# A nanobody against the helical face of a Roadblock/LAMTOR2 protein

The surface this nanobody covers is one side of a helix, with a neighbouring loop and strand, on a Roadblock/LAMTOR2 domain-containing protein from Streptosporangiaceae.

Target sequence: MDLRREIHEEMLLLRGRTNEITGVLTCTVDGMLVSADLAENVDQTAALTSAVLSMSRRMTDLTRIGELEETLISATRGFTAHYAAGPKLVLTVLAVPGANLGLLRIEGRKTAAKIAAIVERE

Starting nanobody: QVQLVESGGGLVRTGGSLRLSCAASGSTSDIVLWKWYRQAPGLQREWIATITRDGDTYYASSVEGRFTGSRENEETVYLYLNNLEPEDTAVYYCEVITLDPPGRYWGQGTQVTVSS

The predicted pose of the binder on its target:
């Protein structure tokens, strides 16, 4: 499918901008894989992304802070971030410990916006 | 299938300059990224630069301001190494990433030696 190819290209370009990204994946908000550049646990990562988004949206609803835009999970050996790519898709980014989180956020959100635009055209 | 040949390495004095090239052949129409890495003896391979299909460039902080990547055409990229220091001594490798079919390809490397 041309959409998957275009989405995959945007993910590869994101990884090319830095050495701090160790994996990228795009899935639907309900956890269906669209495209990935990730060495292992691809389908499990997509499924868990859906669960993370669901619980995060419950928190933003409860606390009345508006629409979920992104998440960041910080752990001892790295980060996992999720960026909304329009209403239907999410970009998941894995990064090394000590990654430049400001740059990661800027570039991740830009890539998610491009992915959203690809889907909206089609 | 993509084959890569790096060239342009050599011996230079501290403060000197070199131009490395990475020439791709074979099925090159779907290359998305060219990446440059280097590996000094006993150390891990270090990413140093990326050149995208659109000609955008990105650099590791260790080389930013001194190294410049450029895309000559669809099959060849250059890396200009300026203000070289002994710490830049390494084998320099080019990696090419393709989209359809997905693939990652490496050259055999080119030696850069910077004498003090």
């Amino acid at each position: 499918m041309d959409l998957r190819r275009e989405i995959h290209e945007e993910m590869l370009l994101l990884r090319g901008r830095t050495n701090e990204i160790t994996g990228v994946l795009t899935c639907t908000v309900d956890g269906m894989l669209v495209s990935a550049d990730l060495a292992e646990n691809v389908d499990q990562t997509a499924a868990l992304t859906s669960a993370v988004l669901s619980m995060s949206r419950r928190m933003t609803d409860l606390t009345r802070i508006g629409e979920l835009e992104e998440t960041l999970i910080s752990a001892t050996r790295g980060f996992t971030a999720h960026y909304a790519a329009g209403p239907k898709l999410v970009l998941t980014v894995l990064a090394v410990p000590g990654a430049n989180l400001g740059l990661l956020r800027i570039e991740g959100r830009k890539t998610a916006a491009k992915i959203a635009a690809i889907v909206e055209r089609e | 299938q993509v084959q890569l040949v790096e060239s342009g390495g050599g011996l230079v004095r501290t403060g000197g300059s070199l131009r490395l090239s990475c020439a791709a052949s074979g099925s090159t129409s779907d290359i998305v990224l060219w990446k440059w890495y280097r590996q000094a003896p006993g150390l891990q391979r270090e990413w140093i630069a990326t050149i995208t299909r659109d000609g955008d460039t990105y650099y590791a902080s260790s080389v930013e301001g001194r190294f410049t990547g450029s895309r000559e055409n669809e099959e060849t990229v250059y890396l200009y190494l300026n203000n070289l220091e002994p710490e830049d001594t390494a084998v320099y490798y080019c990696e090419v990433i393709t989209l359809d079919p997905p693939g990652r390809y490496w050259g055999q490397g080119t030696q850069v030696t910077v004498s003090s």

Numbering is sequential along each chain and follows no antibody scheme. On the target, Leu12, Leu13 and Gly16 form a nonpolar patch, with Arg5, His8 and Glu9 toward one end of the helix and Arg15 and Arg17 at the other. Target Asn19 lies in the loop and Asp37 on the strand.

All structures and outcomes here come from prediction, and none has been measured in an experiment. Each design is compared with the parent, the best design so far. Residues belong to the binder unless marked as the target's.

## Design 1: p.Leu99Met and p.Asp100Glu

With these CDR3 edits, computed binding goes down. Met99 keeps leucine's contacts with target Arg5, His8 and Glu9, but Glu100 loses aspartate's salt bridge to target Arg5 and approaches the like-charged target Asp2. Leu33 also loses touch with target Leu13 and Gly16. Either disturbance could contribute, and the starting design remains the parent.

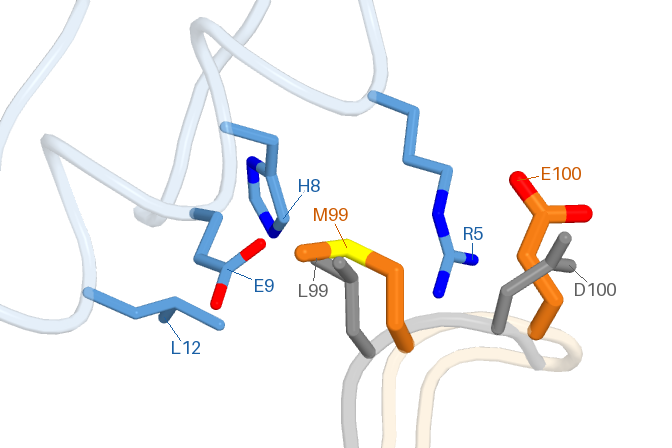
Edits p.Leu99Met and p.Asp100Glu, with old side chains gray, new ones orange, and target Arg5, His8, Glu9 and Leu12 blue. In every panel, a dashed line is a polar contact in that particular model; the description keeps to bonds found in a majority of the models.

## Design 2: p.Tyr58Phe and p.Arg104Lys

Computed binding is about level, and neither edit is kept. In CDR2, Phe58 still rests against target Arg17 but lacks tyrosine's hydrogen bond to it. In CDR3, Lys104 loses arginine's salt bridge to target Asp37 while staying near the positive target Arg15. Neither lost interaction appears essential in this setting.

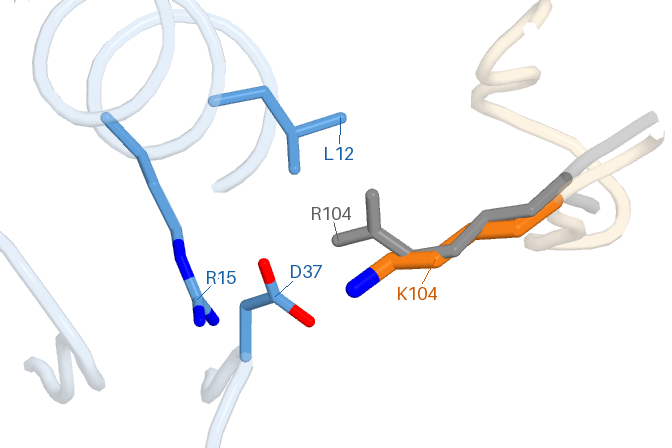
Edit p.Arg104Lys beside target Leu12, Arg15 and Asp37.

## Design 3: p.Leu33Val, p.Ile97Ala and p.Arg104Tyr

Computed binding goes up, and this design becomes the parent. Tyr104 replaces the salt bridge to target Asp37 with a hydrogen bond and packing, and removes a positive charge beside target Arg15. In CDR1, Val33 keeps target Leu13 but gives up Leu12 and Gly16, while Ala97 in CDR3 only grazes target Leu12, where isoleucine packs.

Elsewhere, Pro102 gains contact with target His8, and Arg53 no longer sits close to target Arg5. Relief of charge repulsion is a plausible explanation, although no edit can be credited alone.

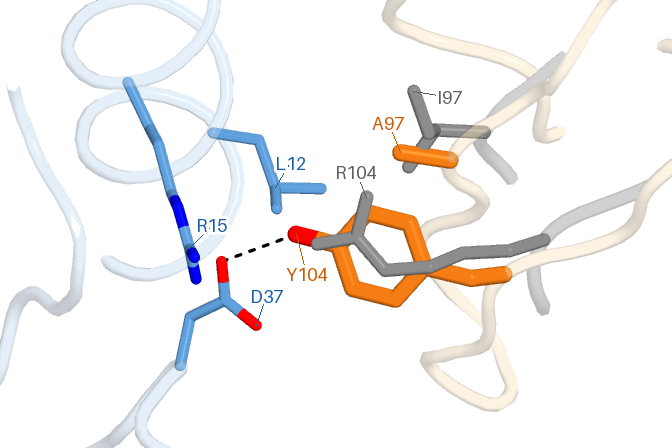
Edits p.Arg104Tyr and p.Ile97Ala with target Leu12, Arg15 and Asp37.

## Design 4: p.Tyr58Glu, p.Leu99Gln and p.Asp100Glu

Together these send computed binding sharply down. Gln99 gains a hydrogen bond to the backbone of target Arg5 but loses leucine's contact with target His8. Glu100 forms a salt bridge to target Arg5, which this parent's aspartate hardly reaches, and Glu58 stays against target Arg17. The new polar contacts apparently cannot make up for the leucine and aromatic ring removed.

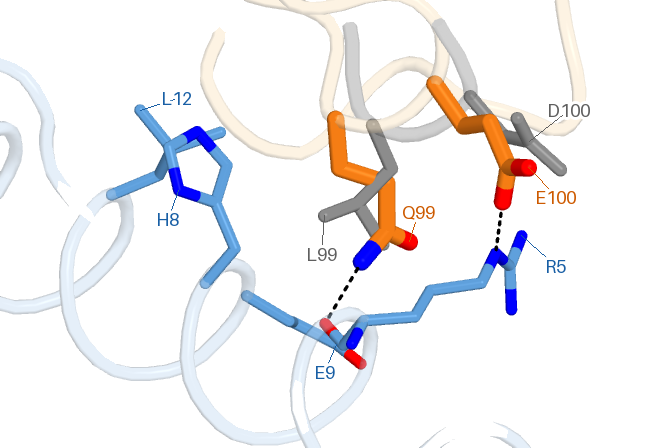
Edits p.Leu99Gln and p.Asp100Glu near target Arg5, His8, Glu9 and Leu12.

## Design 5: p.Thr50Val, p.Arg53Met and p.Tyr58Asn

Computed binding goes far down after these CDR2 edits, and the nanobody cannot be placed reliably. In the parent, Thr50 hydrogen-bonds to the backbone of target Gly16, Arg53 pairs with target Glu9, and Tyr58 lies against target Arg17. Valine has threonine's shape without its hydroxyl, which suggests one cost among several.

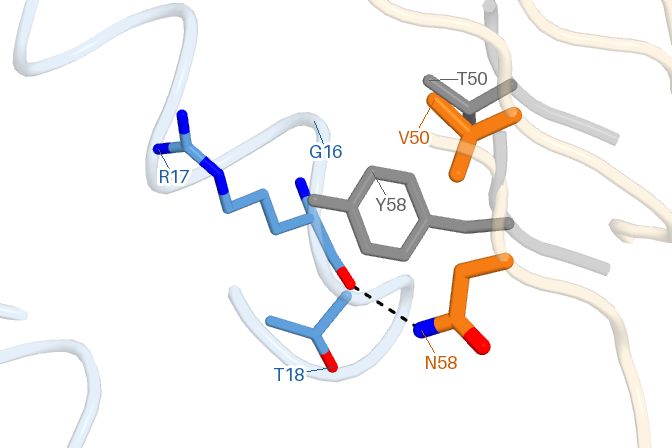
Edits p.Tyr58Asn and p.Thr50Val with target Gly16, Arg17 and Thr18.

## Design 6: p.Asp30Phe and p.Tyr58Phe

This pair leaves computed binding essentially unchanged, so design 3 remains the parent. In CDR1, Phe30 exchanges a salt bridge with target Arg5 for packing against it. Phe58 preserves the contact with target Arg17, and Leu99 gains target Leu12. The hydroxyl at position 58 again looks dispensable when the ring stays.

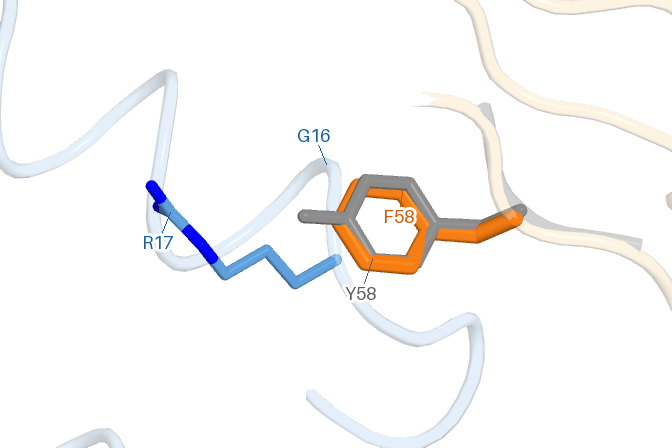
Edit p.Tyr58Phe beside target Gly16 and Arg17.

## Design 7: p.Asp30Met, p.Tyr58Leu and p.Tyr104Phe

Here computed binding goes down steeply, with no dependable model of the complex. The edits remove the charge that pairs with target Arg5, the ring against target Arg17 and the hydroxyl suited to target Asp37. Since design 6 tolerates losing Asp30, suspicion falls more on positions 58 and 104.

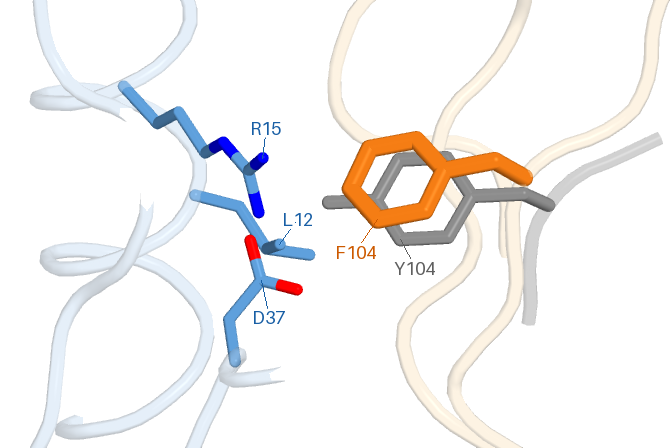
Edit p.Tyr104Phe with target Leu12, Arg15 and Asp37.

## Design 8: p.Tyr58Pro and p.Tyr104Phe

Computed binding goes down. Phe104 cannot hydrogen-bond to target Asp37 and now only brushes it, suggesting that the hydroxyl helps seat the ring. Pro58 still meets target Arg17, though proline also constrains the backbone. Asp54 gains packing with target Leu13 and a salt bridge to target Arg17, evidently too little to compensate.

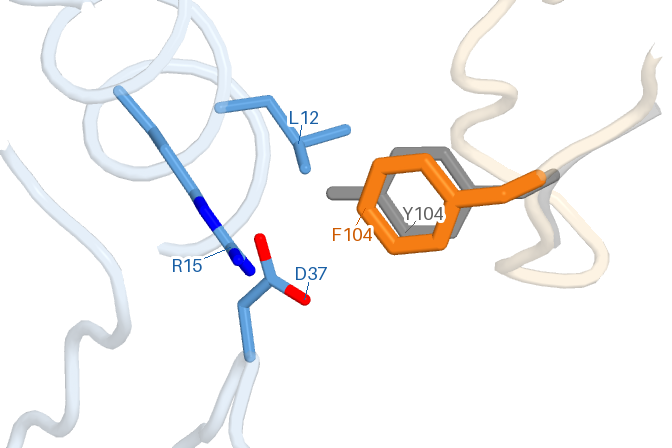
Target Leu12, Arg15 and Asp37 around p.Tyr104Phe.

## Design 9: p.Ala97Leu, p.Thr98Val and p.Leu99Thr

Editing this stretch of CDR3 takes computed binding a long way down. Thr99 retains target Glu9 but loses Arg5 and His8, as might be expected of a shorter side chain. Leu97, though larger than alanine, finds no consistent contact, and Val98 skims target Leu12 just as threonine does. Lost packing at position 99 is the most visible cost.

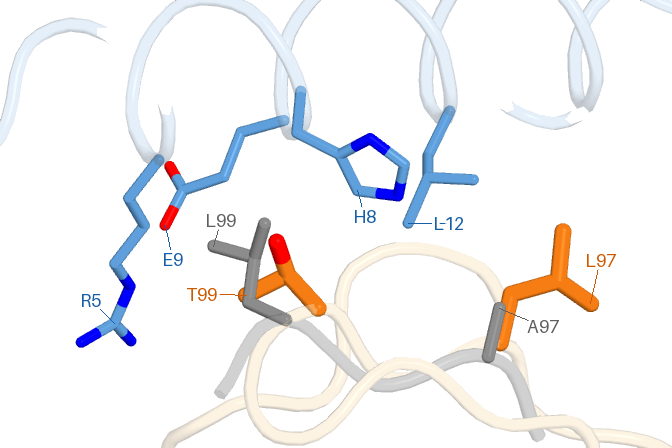
Edits p.Leu99Thr and p.Ala97Leu with target Arg5, His8, Glu9 and Leu12.

## Design 10: p.Val33Ile, p.Ala97Gly and p.Thr98Val

Computed binding goes down heavily, which the contacts do not explain. Ile33 meets target Leu13 as valine does, positions 97 and 98 remain at the fringe of target Leu12, and Tyr104 gains contact with that leucine. Glycine might loosen the base of CDR3, but this is conjecture.

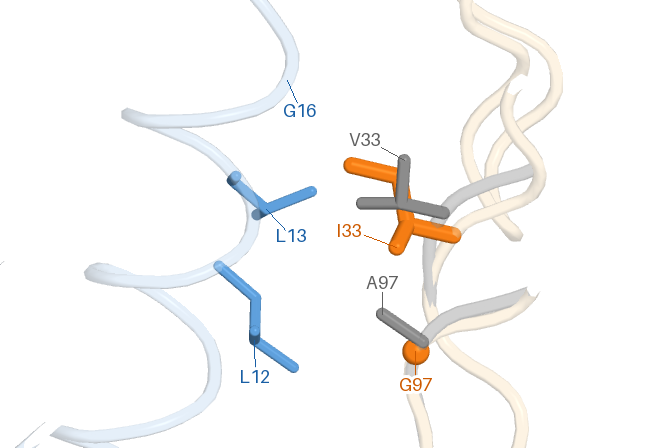
Edits p.Val33Ile and p.Ala97Gly near target Leu12, Leu13 and Gly16.

## Design 11: p.Leu99Asp and p.Tyr104Phe

With these edits computed binding goes far down, and the bound position is uncertain. Aspartate puts a negative charge where leucine lies across target Arg5, His8 and Glu9, so it may be costly to bury and repelled by the glutamate. Phe104 also forfeits the hydrogen bond to target Asp37.

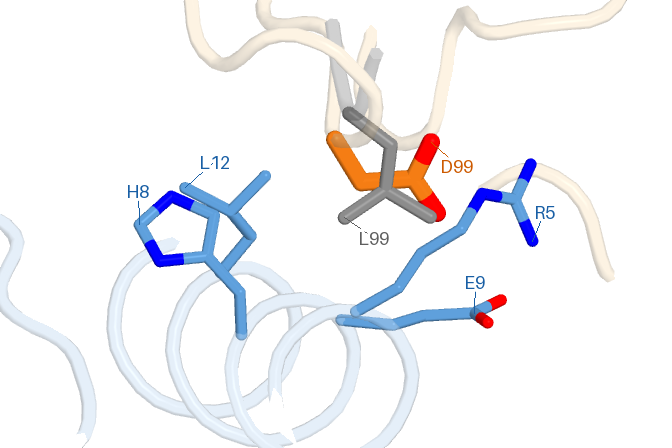
Edit p.Leu99Asp, laid onto the parent's pose, with target Arg5, His8, Glu9 and Leu12.

## Design 12: p.Asp30Ser and p.Arg53Ser

Computed binding goes up, and both serines are carried forward in the new parent. The salt bridges from Asp30 to target Arg5 and from Arg53 to target Glu9 disappear, and neither serine makes a lasting contact, so the contacts offer no direct explanation. Exposed salt bridges often barely repay the cost of shedding water and ordering side chains, which may be the case here.

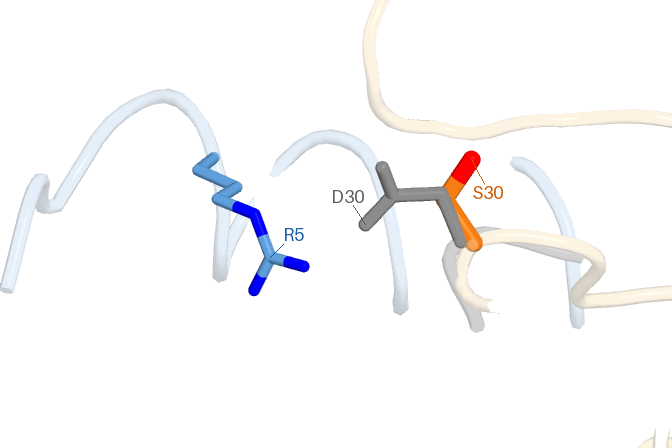
Edit p.Asp30Ser with target Arg5.

## Design 13: p.Leu99Val and p.Tyr104Phe

Against the new parent, computed binding goes down sharply, and no trustworthy arrangement emerges. Valine is nonpolar but may be too short to span target Arg5, His8 and Glu9 as leucine does. Its effect cannot be separated from losing the hydrogen bond between Tyr104 and target Asp37.

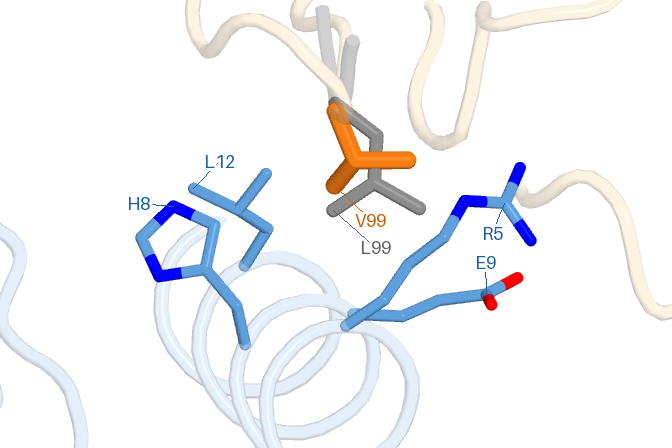
Edit p.Leu99Val with target Arg5, His8, Glu9 and Leu12.

## Design 14: p.Ala97Thr and p.Asp100Tyr

These edits drive computed binding far down. In this parent Asp100 both packs against target Arg5 and forms a salt bridge with it, whereas Tyr100 keeps only the packing. Thr97 touches target Leu12 as alanine does, but Pro102 loses target His8. The missing charge pair, a shifted CDR3 or both could be responsible.

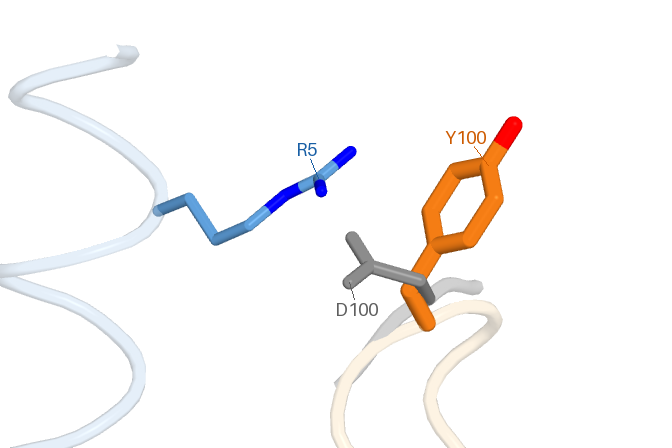
Edit p.Asp100Tyr beside target Arg5.

## Design 15: p.Tyr58Gln and p.Pro102His

Computed binding goes down, even though new contacts appear. His102 keeps proline's contact with target His8, adds target Leu12 and hydrogen-bonds to target Asp37. Lys35 gains a hydrogen bond to target Asn19, and Asp54 and Asp56 pair with target Arg17. Gln58 still touches that arginine, but without tyrosine's ring or hydrogen bond. Losing the ring, or proline's rigidity, may outweigh the gains.

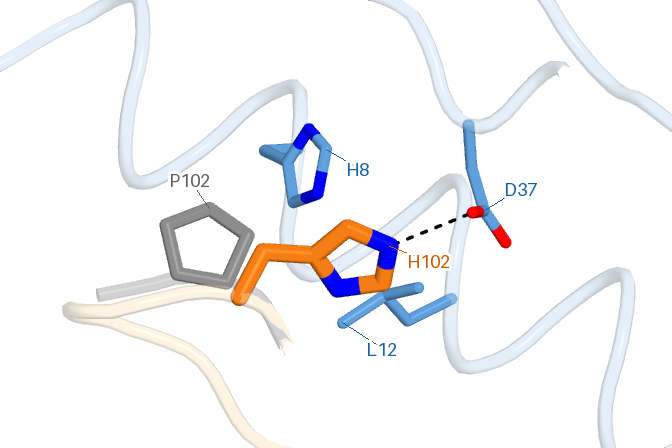
Edit p.Pro102His among target His8, Leu12 and Asp37.

## Design 16: p.Val33Leu and p.Tyr104Arg

Restoring these starting residues sends computed binding steeply down. Leu33 again reaches target Leu12 and Gly16 as well as Leu13, while Lys35 loses its contact with that glycine. Arg104 trades tyrosine's hydrogen bond and packing for a salt bridge to target Asp37, bringing positive charge back beside target Arg15. At least one of these positions therefore probably contributes to the gain in design 3.

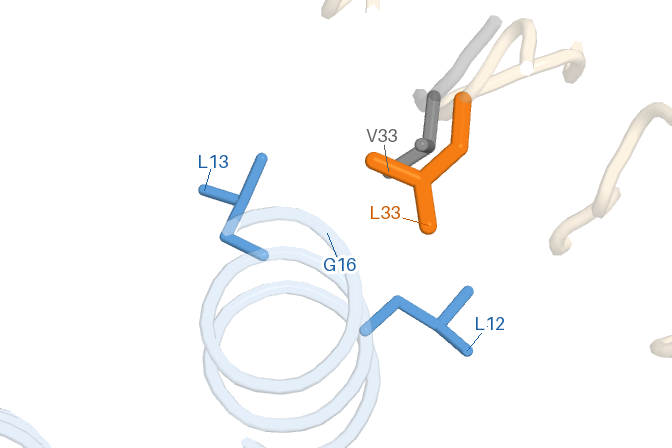
Edit p.Val33Leu against target Leu12, Leu13 and Gly16.

## Design 17: p.Val32Ile, p.Thr52Pro and p.Tyr104Arg

Computed binding goes down by a wide margin, leaving the new contacts undetermined. In the parent, Val32 of CDR1 sits against target Glu9, Leu12 and Leu13, and Thr52 of CDR2 against target Leu13. Extra bulk or a proline could disturb that fit, while Arg104 may renew the repulsion with target Arg15.

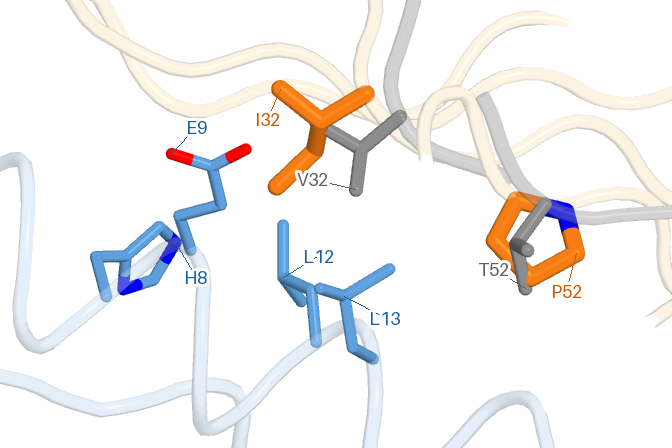
Edits p.Val32Ile and p.Thr52Pro with target His8, Glu9, Leu12 and Leu13.

## Design 18: p.Tyr58Asn and p.Tyr104Leu

Without these tyrosines, computed binding goes far down and the nanobody has no convincing placement. Each combines packing with a hydrogen bond in the parent, Tyr58 at target Arg17 and Tyr104 at target Asp37. Asparagine lacks the broad face and leucine the polar tip, so probably neither is a full substitute.

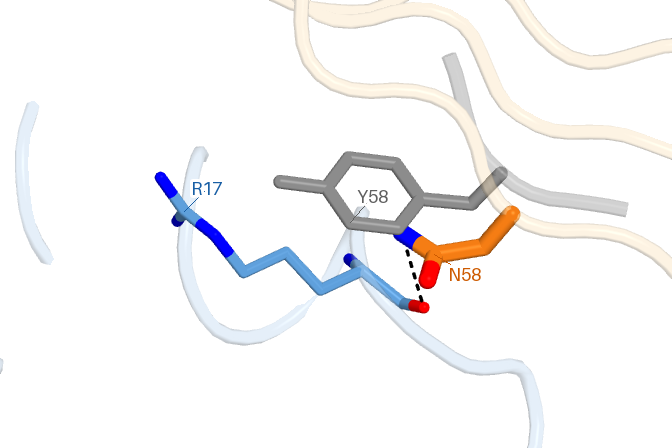
Edit p.Tyr58Asn with target Arg17.

## Design 19: p.Val32Tyr, p.Thr98Trp and p.Leu99Tyr

Computed binding goes down greatly, and the modelled complex is unreliable. The parent's Val32 and Leu99 already lie against the target helix, with Thr98 at the edge of target Leu12. Large aromatic side chains plausibly overfill this space.

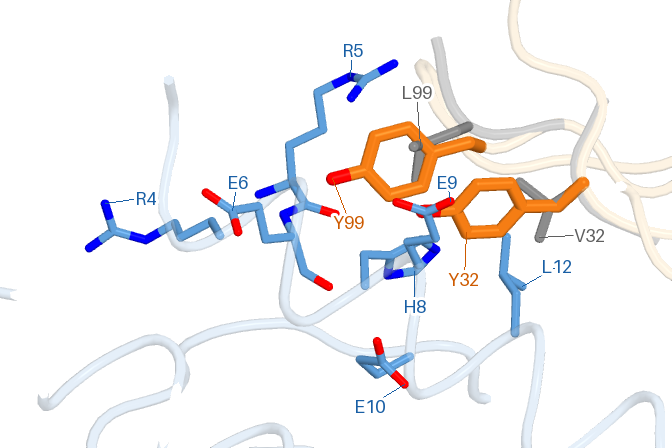
Edits p.Leu99Tyr and p.Val32Tyr, laid onto the parent's pose, with target residues including Arg5, His8, Glu9 and Leu12.

## The overall best design

Design 12 is the best, carrying p.Asp30Ser, p.Leu33Val, p.Arg53Ser, p.Ile97Ala and p.Arg104Tyr. Its computed binding is far above that of the starting nanobody, and its interface is predicted with moderate confidence.

Final sequence: QVQLVESGGGLVRTGGSLRLSCAASGSTSSIVVWKWYRQAPGLQREWIATITSDGDTYYASSVEGRFTGSRENEETVYLYLNNLEPEDTAVYYCEVATLDPPGYYWGQGTQVTVSS

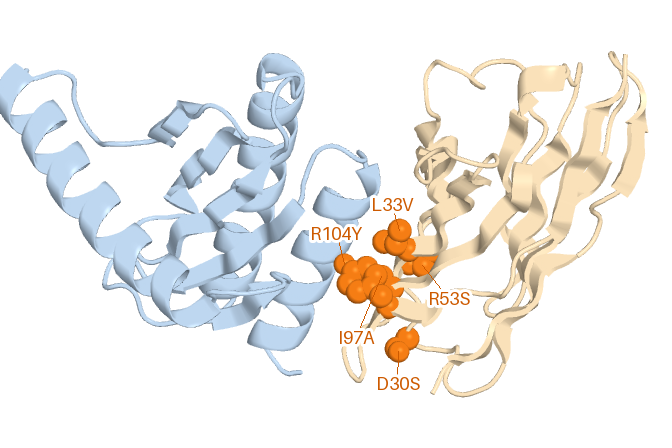
The final complex, with the target pale blue, the binder pale orange and side chains that differ from the start as orange spheres.

## What this target wants from a binder

Because every design combines edits, preferences at single positions are inferences. Over target Leu12 and Leu13, the predictions favor compact side chains: Val32, Val33, Thr52 and Ala97. Further along, Lys35 and Thr50 cover target Gly16, the threonine hydrogen-bonding to its backbone, and framework Trp47 meets target Asn19.

Around target Arg5, His8 and Glu9, they favor nonpolar Leu99, supported by the short acidic Asp100 and by Pro102. Every design that replaces Leu99 has lower computed binding, whether the substitute is smaller, larger or more polar.

Aromatic rings suit the charged borders. Against target Arg17, position 58 accepts tyrosine or phenylalanine, while every nonaromatic replacement accompanies a predicted loss. At position 104 the preference is tyrosine, which can hydrogen-bond to target Asp37 without repelling target Arg15. Small, neutral serines are favored together at positions 30 and 53.

The predictions argue against crowding the helix, removing those rings or the Tyr104 hydroxyl, and giving up established packing for extra salt bridges.